How does a small protein grip a surface that is both greasy and positively charged? This site on an HPF/RaiA family ribosome-associated protein, from unclassified Burkholderiales, mixes leucine, alanine, methionine and tryptophan with several arginines. A binder has to cover nonpolar surface while accommodating those charges.

Target sequence: MQVHFKPRHPQAADLRDLTERRVRFALRRLGWLVPRAEVQMSDVNGPRGGLDKRCQVELRTDGAGSVVVASVASDWRSALDNALARAARVLMRLWRRGNDSRRMRQRLINHDC

Starting binder, a 63-residue minibinder: SYEEALEEFERRIESDEGLRIVARNAPRYLAFFRYLYERGKISEREYRKYSGYVDLAVILFGQ

Predicted starting complex, target first:
Amino acid sequence: MQVHFKPRHPQAADLRDLTERRVRFALRRLGWLVPRAEVQMSDVNGPRGGLDKRCQVELRTDGAGSVVVASVASDWRSALDNALARAARVLMRLWRRGNDSRRMRQRLINHDC
Amino acid sequence: SYEEALEEFERRIESDEGLRIVARNAPRYLAFFRYLYERGKISEREYRKYSGYVDLAVILFGQ
Repeated sequence: MQVHFKPRHPQAADLRDLTERRVRFALRRLGWLVPRAEVQMSDVNGPRGGLDKRCQVELRTDGAGSVVVASVASDWRSALDNALARAARVLMRLWRRGNDSRRMRQRLINHDC
Repeated sequence: SYEEALEEFERRIESDEGLRIVARNAPRYLAFFRYLYERGKISEREYRKYSGYVDLAVILFGQ
């Protein structure tokens, strides 16, 4: 699995190795489904600096399109963990949708016969 | 039978309650799927898929 890190803030650049290792480990058995992941870390300028670290995770799936999720937290590590959890939920929904589509096609085939 | 266990797993990954059970028991599920693959009961693709869903459950509910 390829992991591409895009620090959009100079202070996020120091997190490259940690981020790439964490993503590779979390998704290590999903490389056949998710050949590429992209992680972008940025600072969201708000009126206050409390929840101002944004992490976006894009997972390119083999045959199911892309999963793009983001989270904002007080630090980039928390934002990454939250984004990974959101990505996992989206992947589970794609699994359920794929099952429903298969059952739908099977039902239509049986009726047309 | 192992077919019944696979059907149960597929039901469990359809709900948050089931995903929590999978996450809590992840090492046993991974060992079971590896065992089935090594004995030729499931394909490499099936093994990767099932093991991948265990990892997703751990990301969501593992602690």

All structures and binding changes here are computed from predicted interfaces, and none is measured. Each mutant is compared with the parent sequence, meaning the best design so far. Edits always refer to binder residues.

## Mutant 1: I59L

I59, in the binder's third helix, rests against target A26, L84 and A88. What does I59L do to the predicted interaction?

Prediction: Nothing notable; the interaction holds, and the parent sequence stays. Leucine still meets A26 and A88 but leaves L84. This nonpolar patch seems to tolerate a differently branched side chain of the same size.

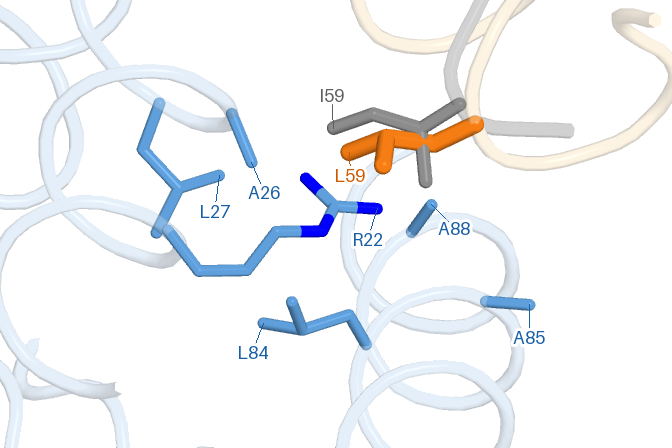
I59L near target A26, L84 and A88, with the old side chain gray, the new one orange and target residues blue. The close-ups each come from a single predicted structure, whose polar contacts are dashed; some don't hold up in repeat predictions, and the text doesn't count them.

## Mutant 2: D16Y

D16, in the second helix, forms a salt bridge with target R89. Does D16Y do anything to modelled binding?

Prediction: Yes, it weakens it greatly. The mutant has no reliable placement on the target, so its contacts are unknown. Trading a small, complementary charge for a bulky neutral ring is a plausible cause.

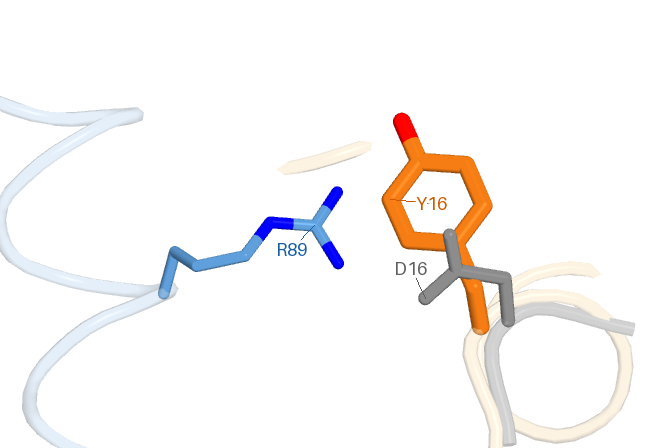
D16Y beside target R89, with the mutant laid onto the earlier design's pose.

## Mutant 3: K49S

K49, in the third helix, lies against target W32 and W95. Is K49S an edit we would regret ordering, judging by computed binding?

Prediction: Not really; binding is about unchanged, and K49 stays. Serine keeps the W32 contact but no longer reaches W95, suggesting that lysine's long chain contributes little here.

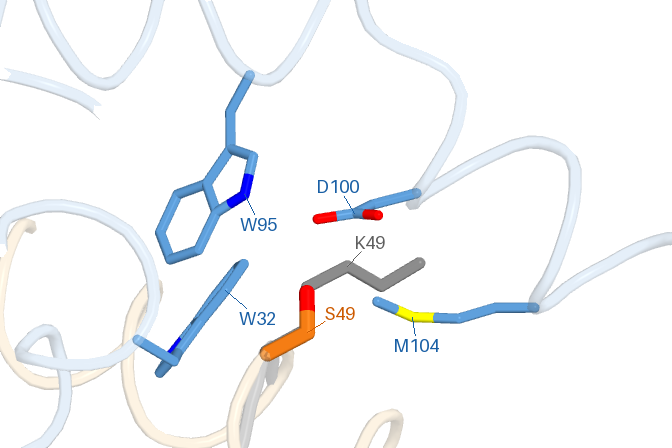
K49S near target W32 and W95, with the old binder laid onto the new pose.

## Mutant 4: D16K

D16K reverses the charge of the aspartate paired with target R89. Does it cost us anything in predicted binding?

Prediction: Yes, binding weakens, and the model cannot settle on a pose. Lysine and tyrosine both remove the acid, so the lost salt bridge may explain both results, although lysine does less harm.

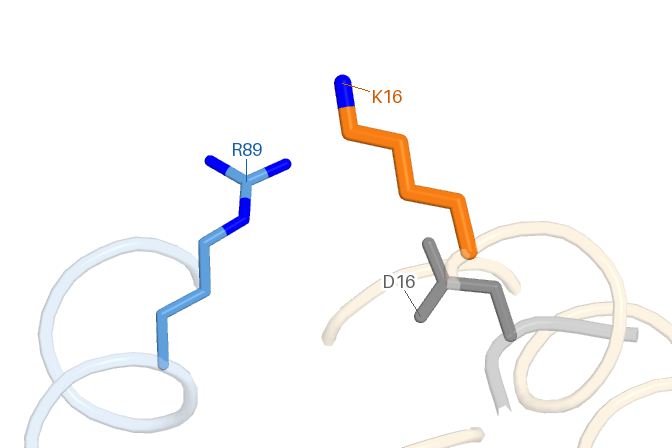
D16K beside target R89.

## Mutant 5: D55K

D55, in the third helix, lies against R29 in a target loop and forms a salt bridge with it. Does D55K gain or lose modelled affinity?

Prediction: It loses a great deal, and no trustworthy pose emerges. The edit probably turns attraction to R29 into repulsion.

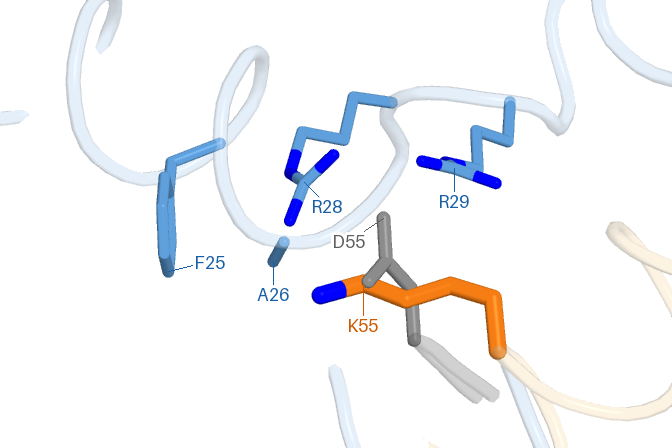
D55K near target R28 and R29.

## Mutant 6: L56Y

L56, in the third helix, nestles among target L30, A88, L91 and M92. Is L56Y an upgrade?

Prediction: No, a large downgrade, with the binder's position left uncertain. A rigid ring tipped with a hydroxyl is probably a poor fit for the nonpolar space that leucine fills.

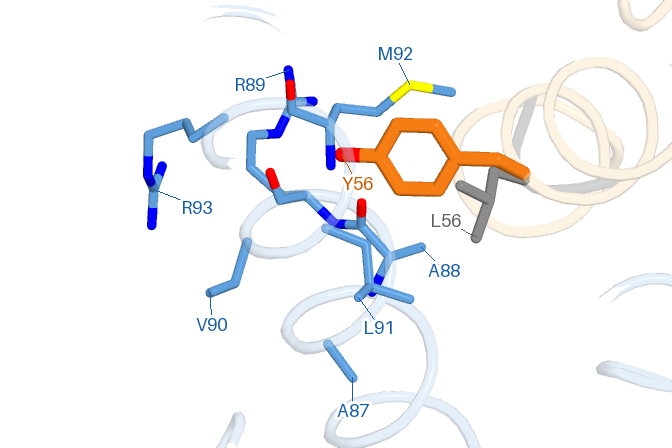
L56Y near target A88, L91 and M92, with the mutant laid onto the earlier design's pose.

## Mutant 7: E14A

E14, in the first helix, leans against target R96. What does E14A do to the computed interaction?

Prediction: Nothing notable; it holds, and E14 is retained. Alanine only grazes R96. The glutamate makes no salt bridge there, which may be why removing it matters so little.

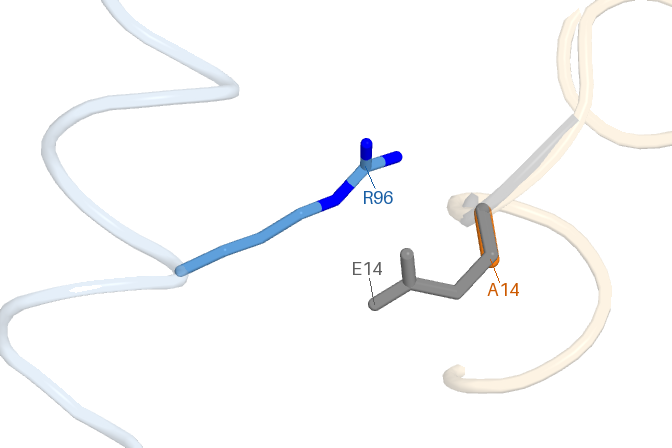
E14A beside target R96, with the old binder laid onto the new pose.

## Mutant 8: L60E

L60, in the third helix, touches target A85, A88, R89 and M92. Does L60E do anything to predicted binding?

Prediction: Yes, it strengthens it greatly, and this mutant becomes the parent sequence. Glutamate gives up the nonpolar partners but lies along R89 and forms a salt bridge with it. Binder I13 and Y53 also gain contact with target R96. Charge pairing seems more valuable here than leucine's broader coverage, though the added R96 contacts may share in the gain.

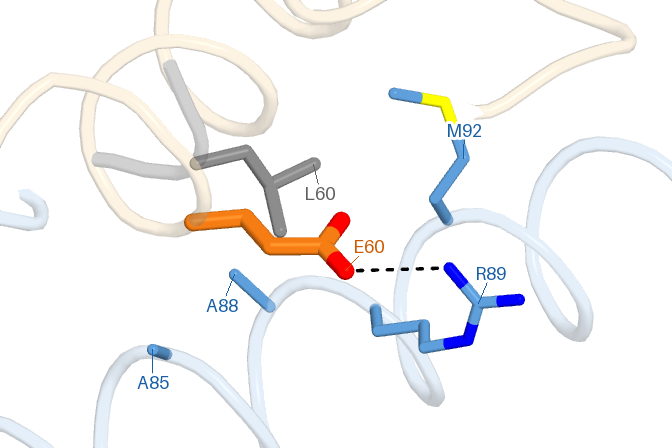
L60E among target A85, A88, R89 and M92.

## Mutant 9: R45N

R45, in the third helix, sits close to the like charge of target R102. Would we regret ordering R45N, going by modelled binding?

Prediction: Not really; binding is essentially unchanged, so R45 remains. Asparagine makes no lasting target contact, while binder E10 gains a salt bridge to target R103. Both changes look helpful, and the contacts do not explain why no gain follows.

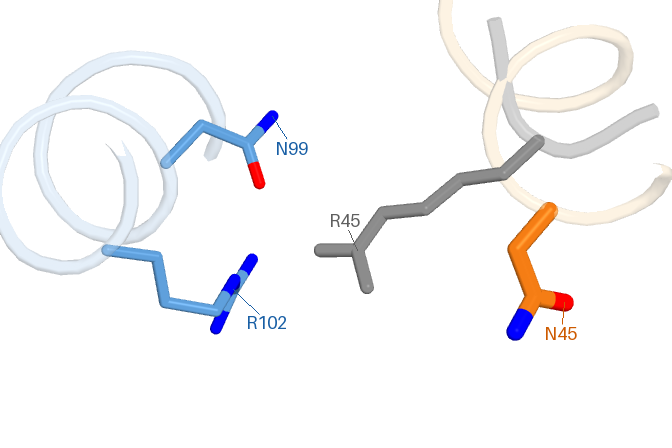
R45N near target N99 and R102.

## Mutant 10: E60W

E60 now lies along target R89 and pairs with its charge. Does E60W cost us anything in computed binding?

Prediction: Yes, much of it is lost. Tryptophan covers target A85, R89 and M92 but cannot make the salt bridge. Binder D55 gains one with target R28, and binder R45 moves away from R102, yet neither compensates. As with leucine, nonpolar coverage seems a poor substitute for the acid.

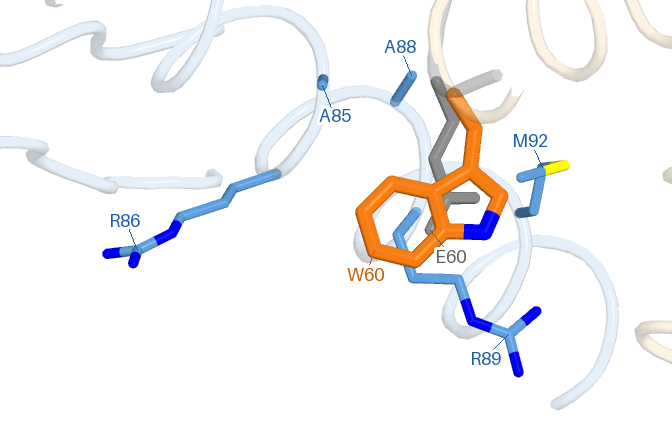
E60W near target A85, R89 and M92.

## Mutant 11: I13P

I13, in the first helix, rests on target R96. Does I13P gain or lose predicted affinity?

Prediction: It loses affinity sharply. Proline still touches R96, but the hydrogen bond between binder Y53 and target N99 disappears. Lacking a backbone NH, proline may distort its helix and disturb the interface beyond its own position.

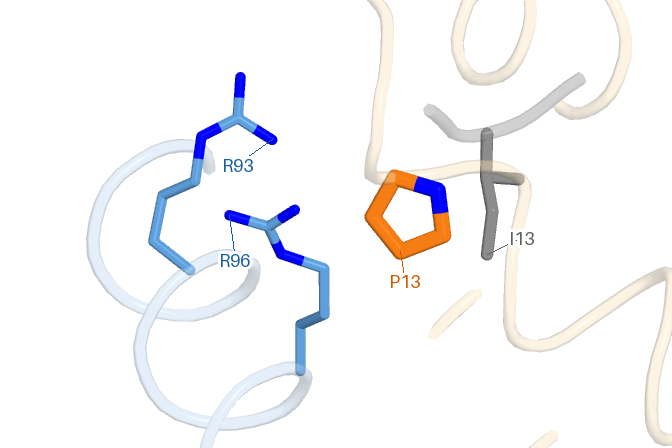
I13P near target R93 and R96.

## Mutant 12: E60K

E60K puts a positive charge where glutamate pairs with target R89. Is it an upgrade?

Prediction: No, a severe downgrade, and the model finds no dependable arrangement. Lysine probably repels R89. Leucine, tryptophan and lysine all trail glutamate, which points to negative charge as the useful feature.

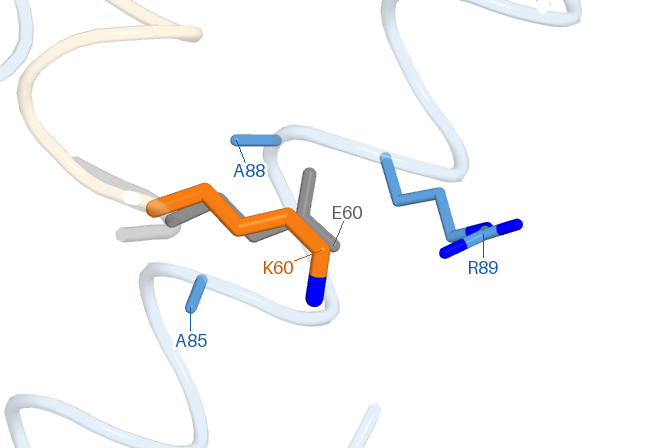
E60K near target A85, A88 and R89.

## Mutant 13: R48K

R48, in the third helix, lies against W32 in a target loop. What does R48K do to the modelled interaction?

Prediction: It loosens it. Lysine only brushes target R29 and W32, and the binder shifts, bringing its E14 near the like charge of target D100. Arginine's flat guanidinium group may suit the tryptophan ring better than lysine's amine does.

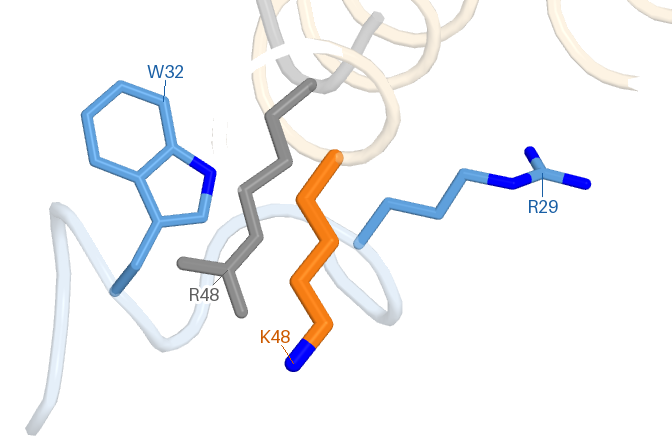
R48K near target R29 and W32.

## Mutant 14: I59V

I59 still touches target A26, L84 and A88. Does I59V do anything to computed binding?

Prediction: Yes, it strengthens it, and the parent sequence now carries I59V+L60E. Valine keeps the same partners, so the contacts alone do not explain the gain. Since leucine is neutral in the starting design, a slightly smaller side chain may simply fit more comfortably.

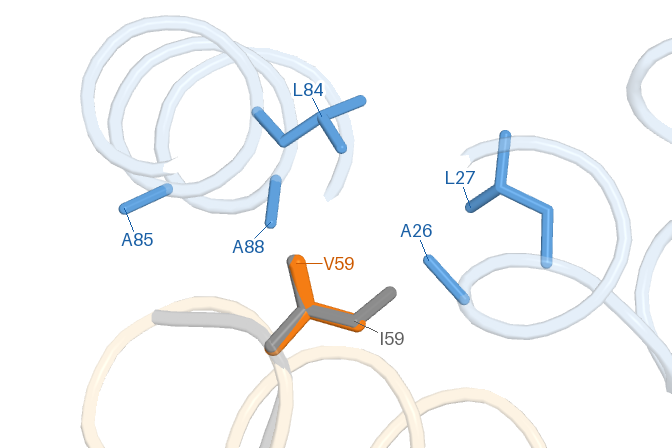
I59V among target A26, L84 and A88.

## Mutant 15: E38R

E38, in the second helix, has no persistent contact with the target. Would we regret ordering E38R, as far as predicted binding goes?

Prediction: Not really; binding stays about level, and the edit is not kept. Arginine also stays clear of the target, so the charge reversal is probably too remote to matter.

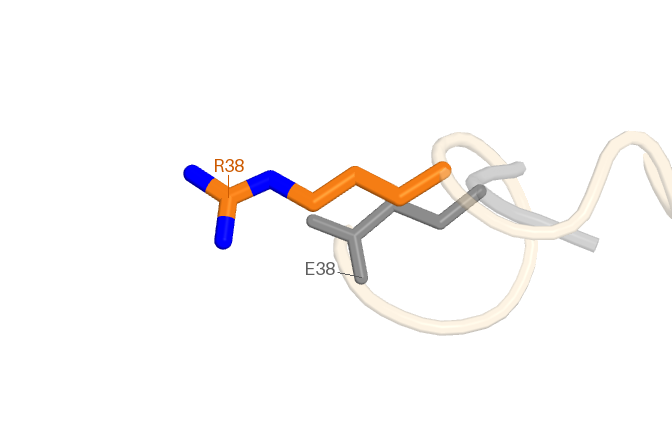
E38R, with no target residue close enough to be drawn.

## Mutant 16: L19M

L19, in the second helix, sits against target M92. Does L19M cost us anything in modelled binding?

Prediction: Yes, the loss is large. Methionine still meets M92, but binder I13 leaves target R96, binder Y53 loses its hydrogen bond to target N99, and binder R45 moves away from R102. The damage appears indirect, arising from changes elsewhere in the interface.

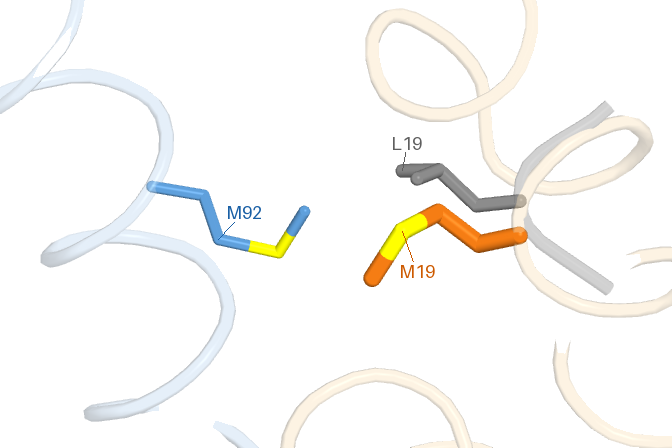
L19M beside target M92.

## Mutant 17: L19R

L19R places a charged side chain where leucine meets target M92. Does it gain or lose predicted affinity?

Prediction: It gains affinity, and L19R joins the parent sequence. Arginine keeps the M92 contact despite approaching the like charge of target R89. Binder E10 gains a backbone hydrogen bond with target R96, binder D55 reaches target L30, and binder V59 trades target A26 and L84 for L27. Both edits at position 19 preserve the M92 contact, so their opposite outcomes may reflect how each seats the rest of the binder.

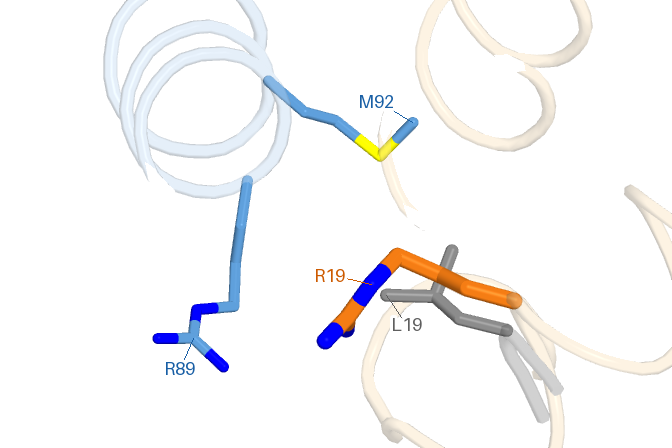
L19R near target R89 and M92.

## Mutant 18: L56M

L56 now touches target L30, A88, L91, M92 and W95. Is L56M an upgrade?

Prediction: No, a downgrade. Methionine keeps most partners but misses A88, and binder E10 loses its backbone hydrogen bond with target R96. Together with the tyrosine result, this suggests that leucine's compact, branched shape matters as well as its nonpolar character.

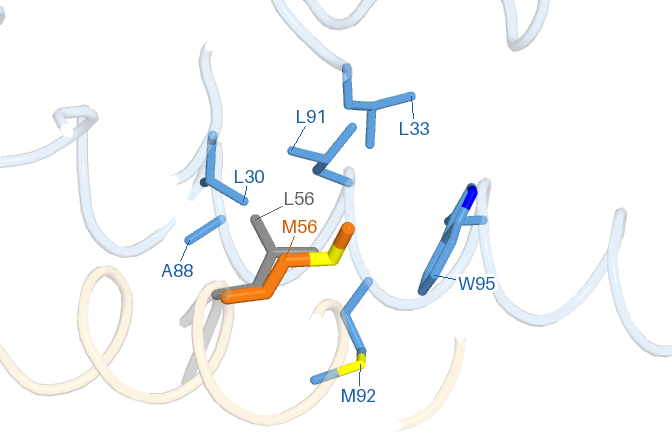
L56M among target L30, A88, L91, M92 and W95.

## Mutant 19: E10D

E10, in the first helix, makes a backbone hydrogen bond and a salt bridge with target R96. What does E10D do to the computed interaction?

Prediction: Nothing notable; it holds, and E10 stays. The shorter aspartate keeps the hydrogen bond without the salt bridge, so that charge pair appears dispensable.

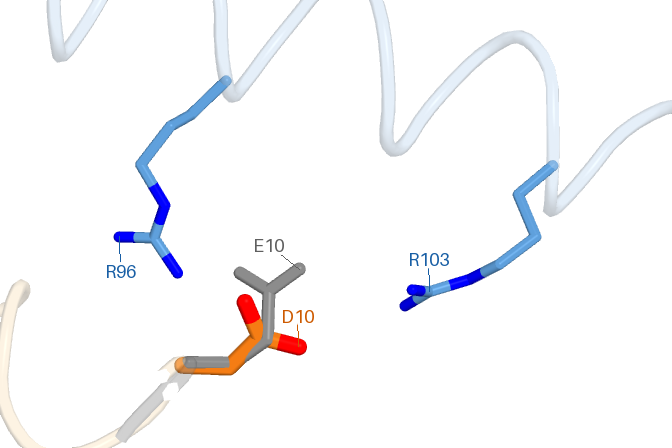
E10D near target R96 and R103.

## What this target wants

The best design carries L19R+I59V+L60E. It has a confidently modelled interface and is predicted to bind far better than the start.

Final sequence: SYEEALEEFERRIESDEGRRIVARNAPRYLAFFRYLYERGKISEREYRKYSGYVDLAVVEFGQ

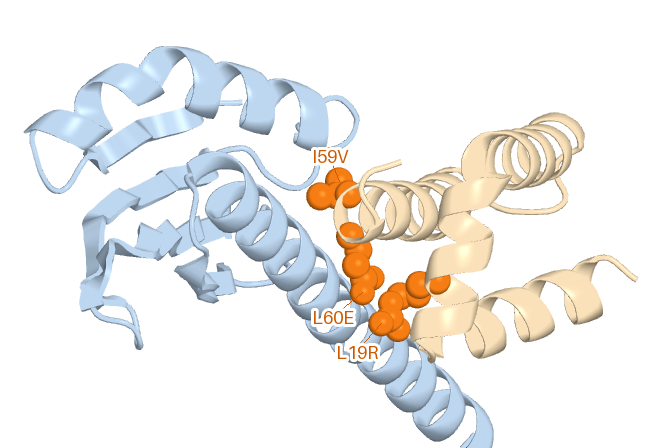
The whole final complex, with the target pale blue, the binder pale orange and side chains that differ from the start as orange spheres.

The predictions favor an interface carried mainly by the binder's third helix, with a nonpolar center flanked by acids. Leucine at 56 fills the space around target L30, A88, L91 and M92, and a small valine at 59 meets target L27 and A88. Aspartate at 55 pairs with target R29. Glutamate at 60 faces target R89, although the final model shows contact there without a clear salt bridge. Aspartate at 16 matters in the starting design but is not among the final contacts.

Around this center, the predictions favor arginine at 48 against target W32, arginine at 19 against M92 and isoleucine at 13 against M92 and R96. Binder Y53, never edited, covers target M92, W95 and R96 and hydrogen bonds to N99. Positions 10, 14, 38, 45 and 49 tolerate the edits tried.

The predictions disfavor lysine at 16, 48, 55 or 60, bulky rings at 16, 56 or 60, methionine at 19 or 56, and proline at 13. Charge is best judged position by position, since an arginine near target R89 is favored at 19 while an acid is favored at 60.